The target was an Hpt domain-containing protein from Euryhalocaulis.

Target sequence: MDEDEARRSTEQAIALFRSRFIERCANDAEAVRAWRKGRLSDDQDIISRLHKLAGLAGTFGFPELGREAAGIEDALSDGDEVSDAAWDSFLTRVDDVVSGSEDPVQGNPGE

Starting nanobody, numbered sequentially along the chain: QVQLQESGGGLVQAGGSLRLSCAASGNSHSLYVIGWYRQAPGKEREFVAAIFIDDDTYYADSVKGRFTISRDNAKNTVYLQMNSLKPEDTAVYYCASGLGKYWGQGTQVTVSS

In silico complex, binder last:
């Protein structure tokens, strides 16, 4: 009984946290787009956003988004170029997450 | 895997303060979303506060202005500073990570009137 109630309360809190993660994704995509167009000049801010988004994305059930964010973060940190295709894939996936077109991955089978 | 250990609970008079700690064991990269929950006898477990990797924080309405969540990434530790404690804050306090996938064993907080 108490475990079932804890699950429901926890699930309600997680739903709120997921909503805040979605808002972050939209904000980060906007910042990335502005930065790529030269409207923002703070490279370290973009790297920091990607780093945090990569960690949060996996937590919220979006491991592909997390991997793409981490890959771009690593490239930027190393001073490497990131292809337009990599940026387009990342930004499209962010948009799909924000719109609800990509659903979060559920926990492992048997959870 | 993440292991969580709460500490800092105890008996305190109403109006007093306590600071709870949640130490994460294992990889230091596990502090992406850490939350505090509490369960009083005969009541359902309720959300108290959470902190995200970017230091964004969220609080239940019942504790806003009295409780503060913070973290020290170097120590892999999240803190809950509880001020202006009331008897209704009496509960077992749990920390959780992975959006409730991992739970600590809890620490008792008792606030006497």
């Amino acid at each position: 009984m108490d475990e079932d109630e804890a699950r429901r309360s926890t699930e309600q809190a997680i739903a709120l946290f997921r909503s805040r993660f979605i808002e972050r994704c939209a904000n980060d995509a906007e910042a990335v787009r502005a930065w790529r167009k030269g409207r923002l000049s703070d490279d370290q801010d973009i790297i920091s956003r990607l780093h945090k988004l990569a960690g949060l994305a996996g937590t919220f059930g979006f491991p592909e988004l997390g991997r793409e964010a981490a890959g771009i973060e690593d490239a930027l940190s190393d001073g490497d170029e990131v292809s337009d295709a990599a940026w387009d894939s990342f930004l499209t996936r962010v948009d799909d997450v924000v719109s609800g077109s990509e659903d979060p991955v559920q926990g492992n089978p048997g959870e | 895997q993440v292991q969580l250990q709460e500490s800092g609970g105890g008996l305190v008079q109403a109006g007093g303060s306590l600071r709870l700690s949640c130490a994460a064991s294992g990889n230091s990269h596990s502090l992406y979303v850490i939350g505090w929950y509490r369960q009083a006898p005969g009541k359902e477990r309720e959300f108290v506060a959470a902190i995200f990797i970017d230091d964004d924080t969220y609080y239940a309405d019942s504790v806003k202005g009295r409780f503060t969540i913070s973290r020290d990434n170097a120590k892999n530790t999240v803190y809950l500073q509880m001020n202006s404690l009331k008897p209704e804050d009496t509960a077992v306090y749990y920390c959780a990570s992975g959006l409730g996938k991992y739970w600590g064993q809890g620490t008792q907080v008792t606030v006497s009137s």

All structures and binding outcomes here came from prediction, and none was measured in an assay.

## V33H in CDR1

We began with the nanobody substitution V33H, which was flagged as probably binding far more loosely than the starting design, our initial template. V33 had rested against the target's F60, and with histidine the complex could not be modelled reliably. A larger, more polar side chain presumably suited this aromatic surface poorly.

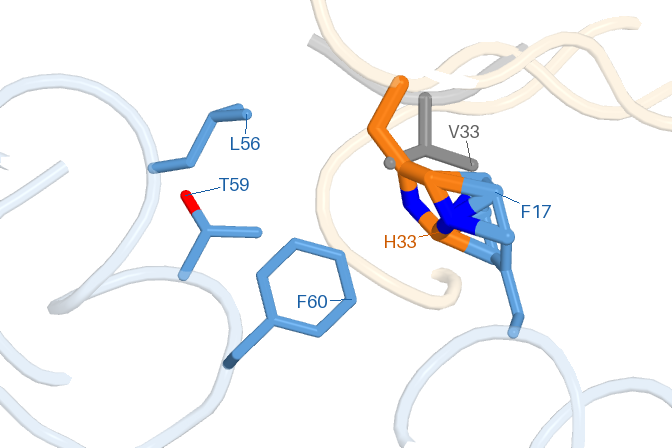
V33H near target F17, L56, T59 and F60, with the old side chain in gray, the new one in orange and target residues in blue. In every panel, a dashed line is a polar contact in that particular model; a bond that most other predictions lack is treated as absent in the text.

## T57P in CDR2

In our computational screen, T57P was predicted to weaken binding. T57 had made no consistent contact with the target, yet the variant had no dependable binding arrangement. Proline restricts the backbone and may have disturbed the loop, but the contacts offered no explanation.

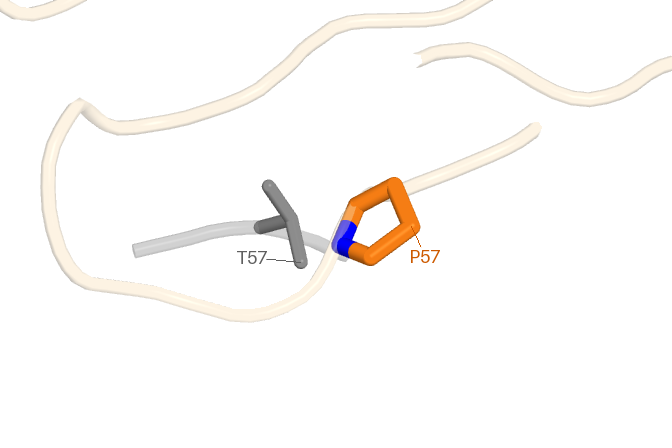
T57P, with no target residue near enough to be drawn.

## L99K in CDR3

Our calculations indicated that L99K strongly disfavored complex formation. L99 had nestled against target I14, T59 and F60, whereas the lysine variant could not be docked with confidence. Burying a charge in this largely nonpolar patch was probably too costly.

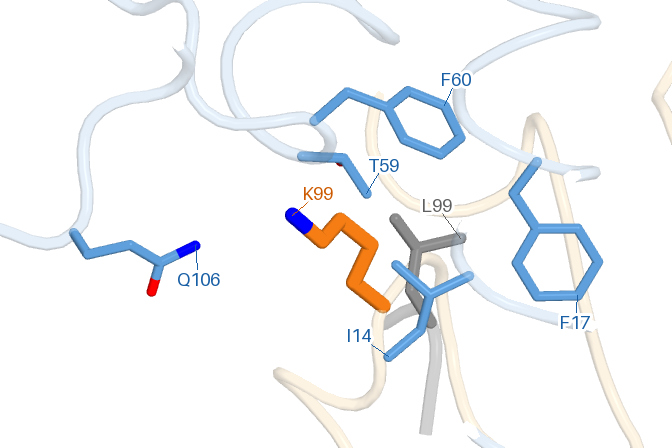
L99K near target I14, F17, T59 and F60.

## Y58S in CDR2

Taken on its own, Y58S appeared to disfavor binding heavily in the model. The tyrosine had covered target L16 and F17, and with serine the binding mode became uncertain. Serine was likely too small and polar to cover those hydrophobic side chains.

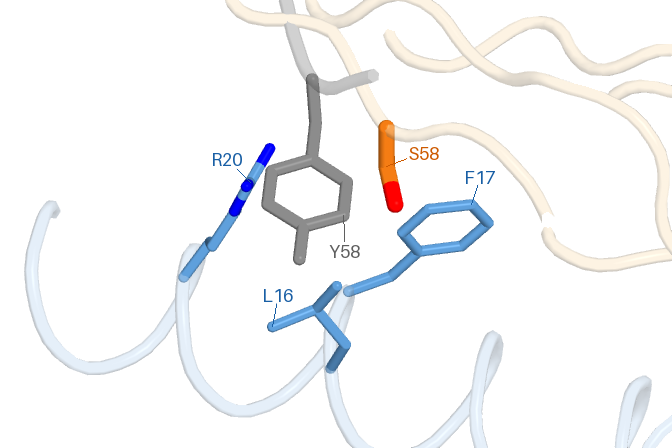
Y58S near target L16, F17 and R20.

## Y32N with Y58I

The variant combining Y32N and Y58I was flagged as probably tighter than the template. In CDR1, Y32 had only grazed target L56 and T59, while N32 formed a hydrogen bond to T59. I58 kept the packing on target L16 and F17 and added R20, suggesting that position 58 needed hydrophobic bulk but not necessarily a ring.

Elsewhere, the nanobody's F52 gained contact with target L56, while its I53 and D54 lost packing on target K52 and R24, respectively. Neither substitution could be credited alone, and both were carried into the new template.

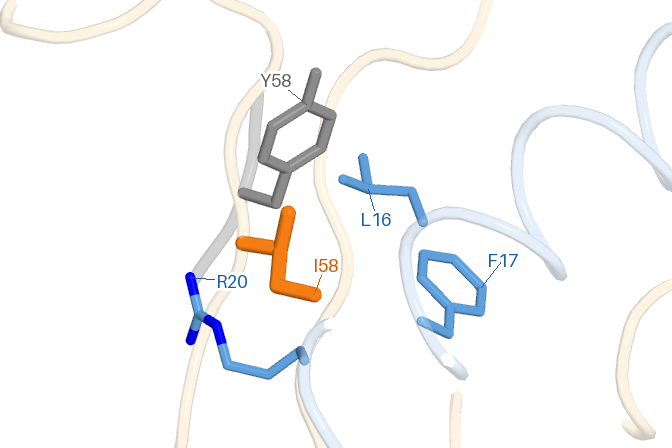
Y58I near target L16, F17 and R20.

## F52V with D54Q

In the screen, F52V and D54Q together were predicted to weaken binding sharply. In the template's CDR2, F52 lay against target F17, L56 and F60, while D54 formed a salt bridge with target R24 and leaned on K52. The variant lacked both the ring and the charge and yielded no reliable complex. Either loss could have been responsible.

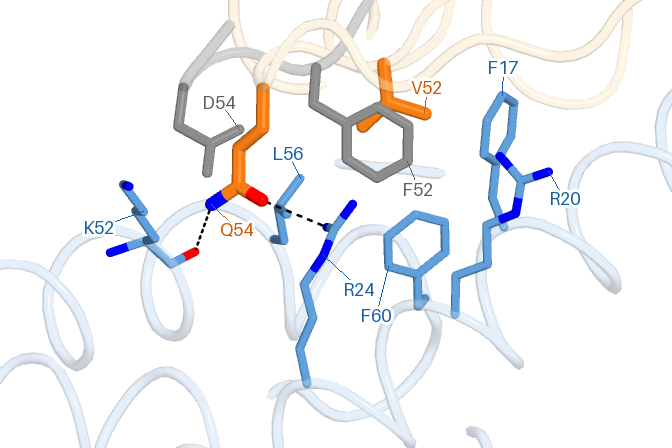
F52V and D54Q near target F17, R20, R24, K52, L56 and F60.

## K101R in CDR3

Our calculations indicated that K101R was roughly neutral toward complex formation. Lysine had only brushed target E111, and arginine made a salt bridge with it. The nanobody's Y37 also gained packing on target T10, but its R45 lost a backbone hydrogen bond to target S9. These changes may have cancelled out, and the template kept its lysine.

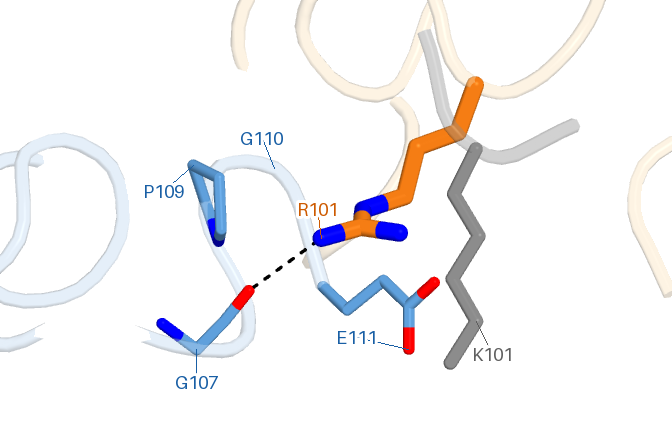
K101R near target G107, P109, G110 and E111.

## G98A in CDR3

By itself, G98A appeared binding-neutral in the model. Glycine had been marginally in touch with target G110, and alanine made no lasting contact. The extra methyl group apparently found nothing to pack against, and the template was unchanged.

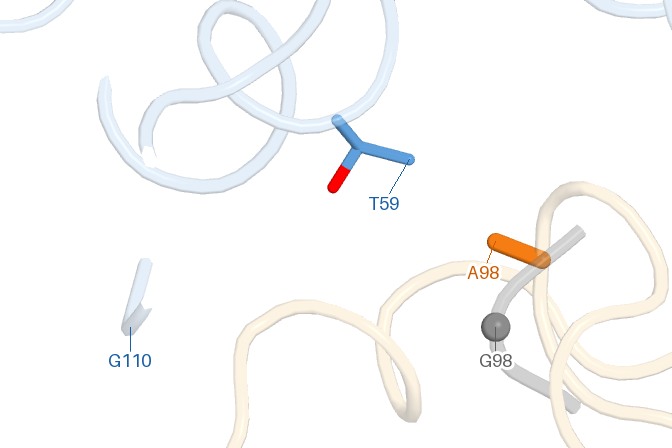
G98A near target T59 and G110.

## F52V in CDR2

F52V alone was flagged as probably much looser than the template. No convincing complex emerged, so this substitution was sufficient for a large predicted loss even with D54 intact. Valine is hydrophobic too, but was probably too short to span target F17, L56 and F60 as the ring had.

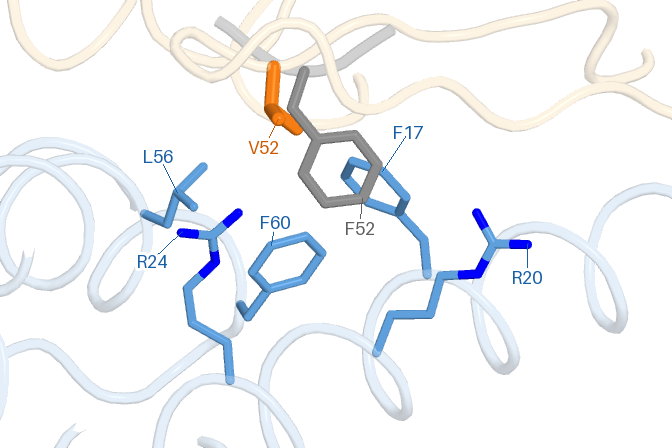
F52V near target F17, R20, R24, L56 and F60.

## D56W in CDR2

In our screen, D56W was predicted to weaken binding severely. The nanobody's D56 had formed a salt bridge with target R20, and the tryptophan variant could not be placed reliably. The lost charge, the added bulk or both might have been the cause.

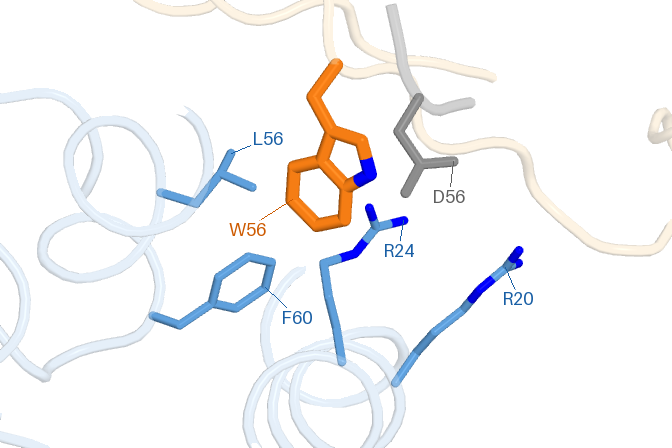
D56W near target R20, R24, L56 and F60.

## D56S in CDR2

Our calculations indicated that D56S strongly disfavored complex formation. Again an uncertain binding mode replaced the salt bridge to target R20. Serine is small and can form hydrogen bonds, so the missing negative charge explained the two substitutions better than crowding did.

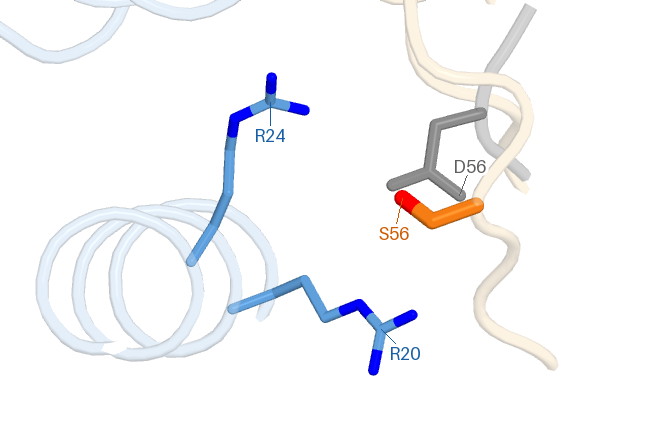
D56S near target R20 and R24.

## D56W with K101R

Taken together, D56W and K101R appeared to disfavor binding greatly in the model. The template's D56 had paired with target R20 and its K101 had skimmed target E111, but the variant gave no trustworthy structure. This matched D56W alone, and the arginine provided no evident rescue.

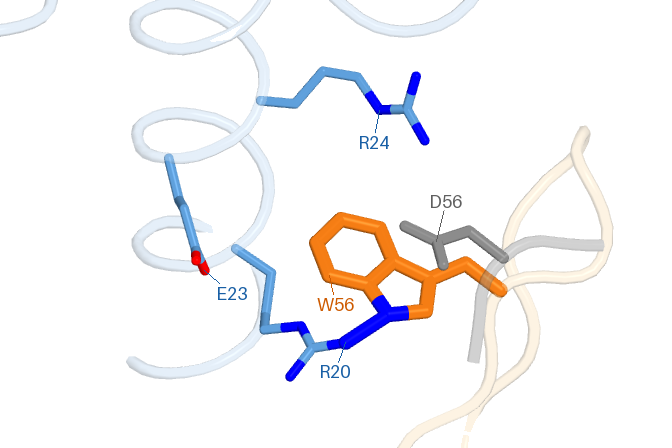
D56W in the double variant, near target R20, E23 and R24.

## G100K in CDR3

G100K was flagged as probably far looser than the template. G100 had lightly touched T10 on a target helix, and with lysine the model found no secure fit. There may have been no room for a long side chain, or the loop may have needed glycine's flexibility.

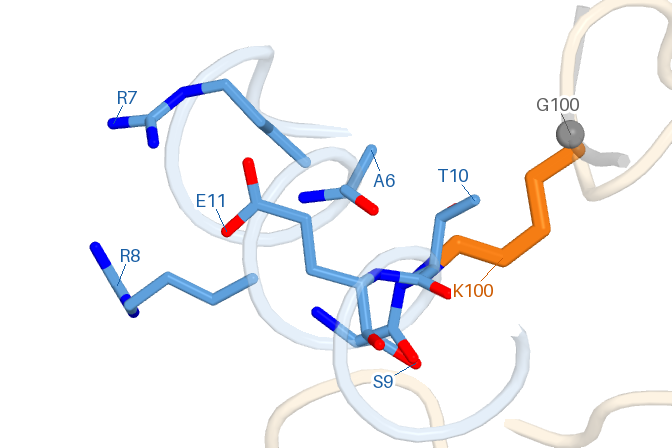
G100K laid onto the earlier design's pose, near target residues A6 through E11.

## H29S in CDR1

In the screen, H29S was predicted to strengthen binding. Histidine had no stable target contact, while serine lightly touched target T59 and E111. Meanwhile, the nanobody's R45 lost its backbone hydrogen bond to target S9. A smaller residue may have let CDR1 settle closer, though such faint contacts hardly explained the gain. H29S joined the template.

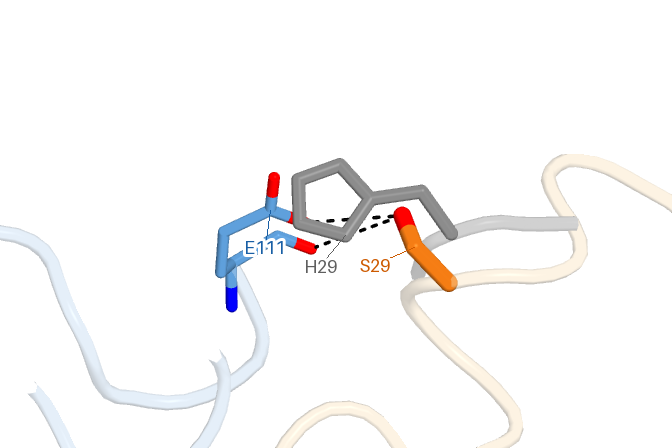
H29S near target E111.

## T57P on the S29 template

Our calculations indicated that T57P, in this background, favored complex formation. T57 now made a backbone hydrogen bond to target R20, and proline kept it, presumably through its carbonyl. The nanobody's R45 regained its bond to target S9, and its E44 packed against target E5 despite their like charges. Its I53 and W103 lost packing on target L56 and T10, respectively.

The same substitution had been unfavorable in the starting design. Perhaps proline's rigidity helped only once the intervening changes, which included neighboring I58, had positioned the loop. T57P was carried forward.

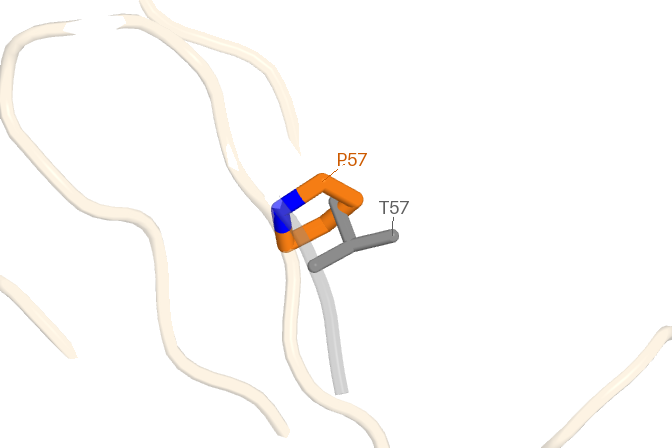
T57P in the later template, with no target residue within drawing range.

## K101R on the P57 template

Added on its own to this template, K101R appeared to disfavor binding in the model. Lysine had grazed target N108, whereas arginine packed on target P109 and hydrogen-bonded to its backbone. The nanobody's Y37 gained packing on target T10, and its W103 on A6 and T10. However, its E44 left target E5, and its R45 lost the bond to target S9.

The contacts did not clearly explain why a previously neutral substitution now fared worse, and lysine stayed.

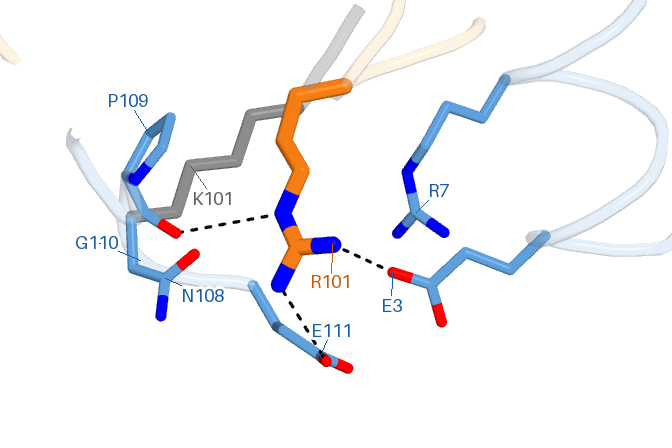
K101R near target E3, R7, N108, P109, G110 and E111.

## D56R in CDR2

D56R was flagged as probably much looser than the template. By now D56 bridged both R20 and R24 of the target, and reversing its charge left no credible complex. Repulsion was likely, although the neutral replacements suggested that losing the acid was already enough.

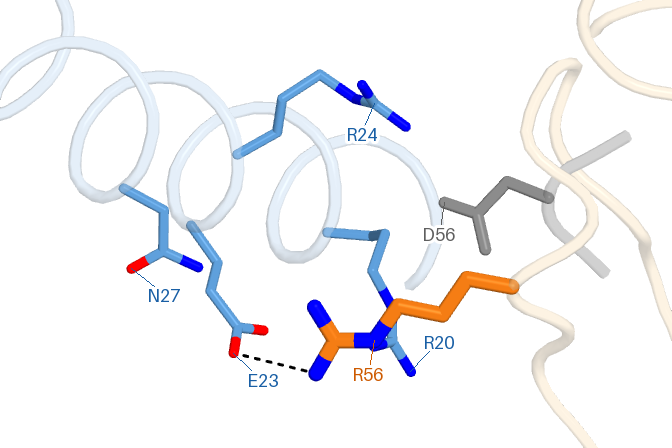
D56R near target R20, E23, R24 and N27.

## D55G in CDR2

In our screen, D55G was predicted to strengthen binding. Neither aspartate nor glycine at this position contacted the target consistently, so any explanation was indirect. Glycine may have eased the turn between the nanobody's salt-bridging D54 and D56. The substitution was kept.

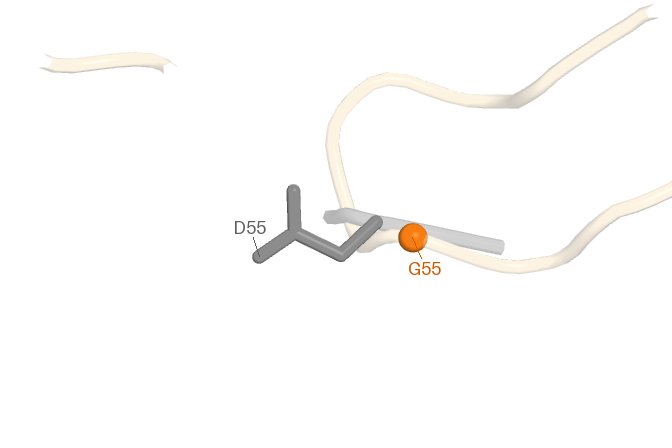
D55G, with no target residue close enough to be shown.

## What the predictions favored

That variant was the best overall. It carried H29S, Y32N, D55G, T57P and Y58I, had a confidently modelled interface, and was predicted to bind far better than the starting design.

Final sequence: QVQLQESGGGLVQAGGSLRLSCAASGNSSSLNVIGWYRQAPGKEREFVAAIFIDGDPIYADSVKGRFTISRDNAKNTVYLQMNSLKPEDTAVYYCASGLGKYWGQGTQVTVSS

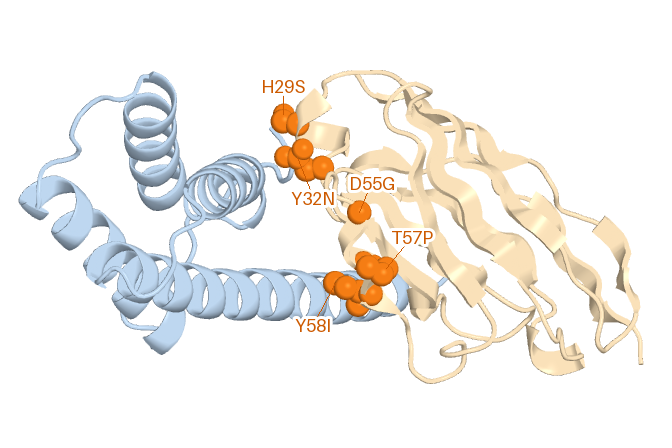
The final complex, with the target in pale blue, the nanobody in pale orange and side chains that differ from the start as orange spheres.

The predictions favored hydrophobic cover for the target's helical face around I14, L16, F17, L56 and F60. The nanobody supplied a compact V33, an aromatic F52, a bulky nonpolar I58 and an aliphatic L99, supported by F47 and A50, which were never varied. Beside that patch, the model favored negative charge facing target R20 and R24, most clearly at D56. D54 also paired with R24 but was never changed alone.

At the edges, the favored design used small polar residues in CDR1, with N32 bonding to target T59, and S29 and S30 to the backbone of the target's tail. Glycine at 55 and, in the later background, proline at 57 probably helped shape CDR2.

The predictions argued against histidine at nanobody position 33, lysine at 99 or 100, small side chains at 52 or 58, and loss of the acid at 56. Arginine at 101 made extra contacts with the target's tail but brought no predicted gain.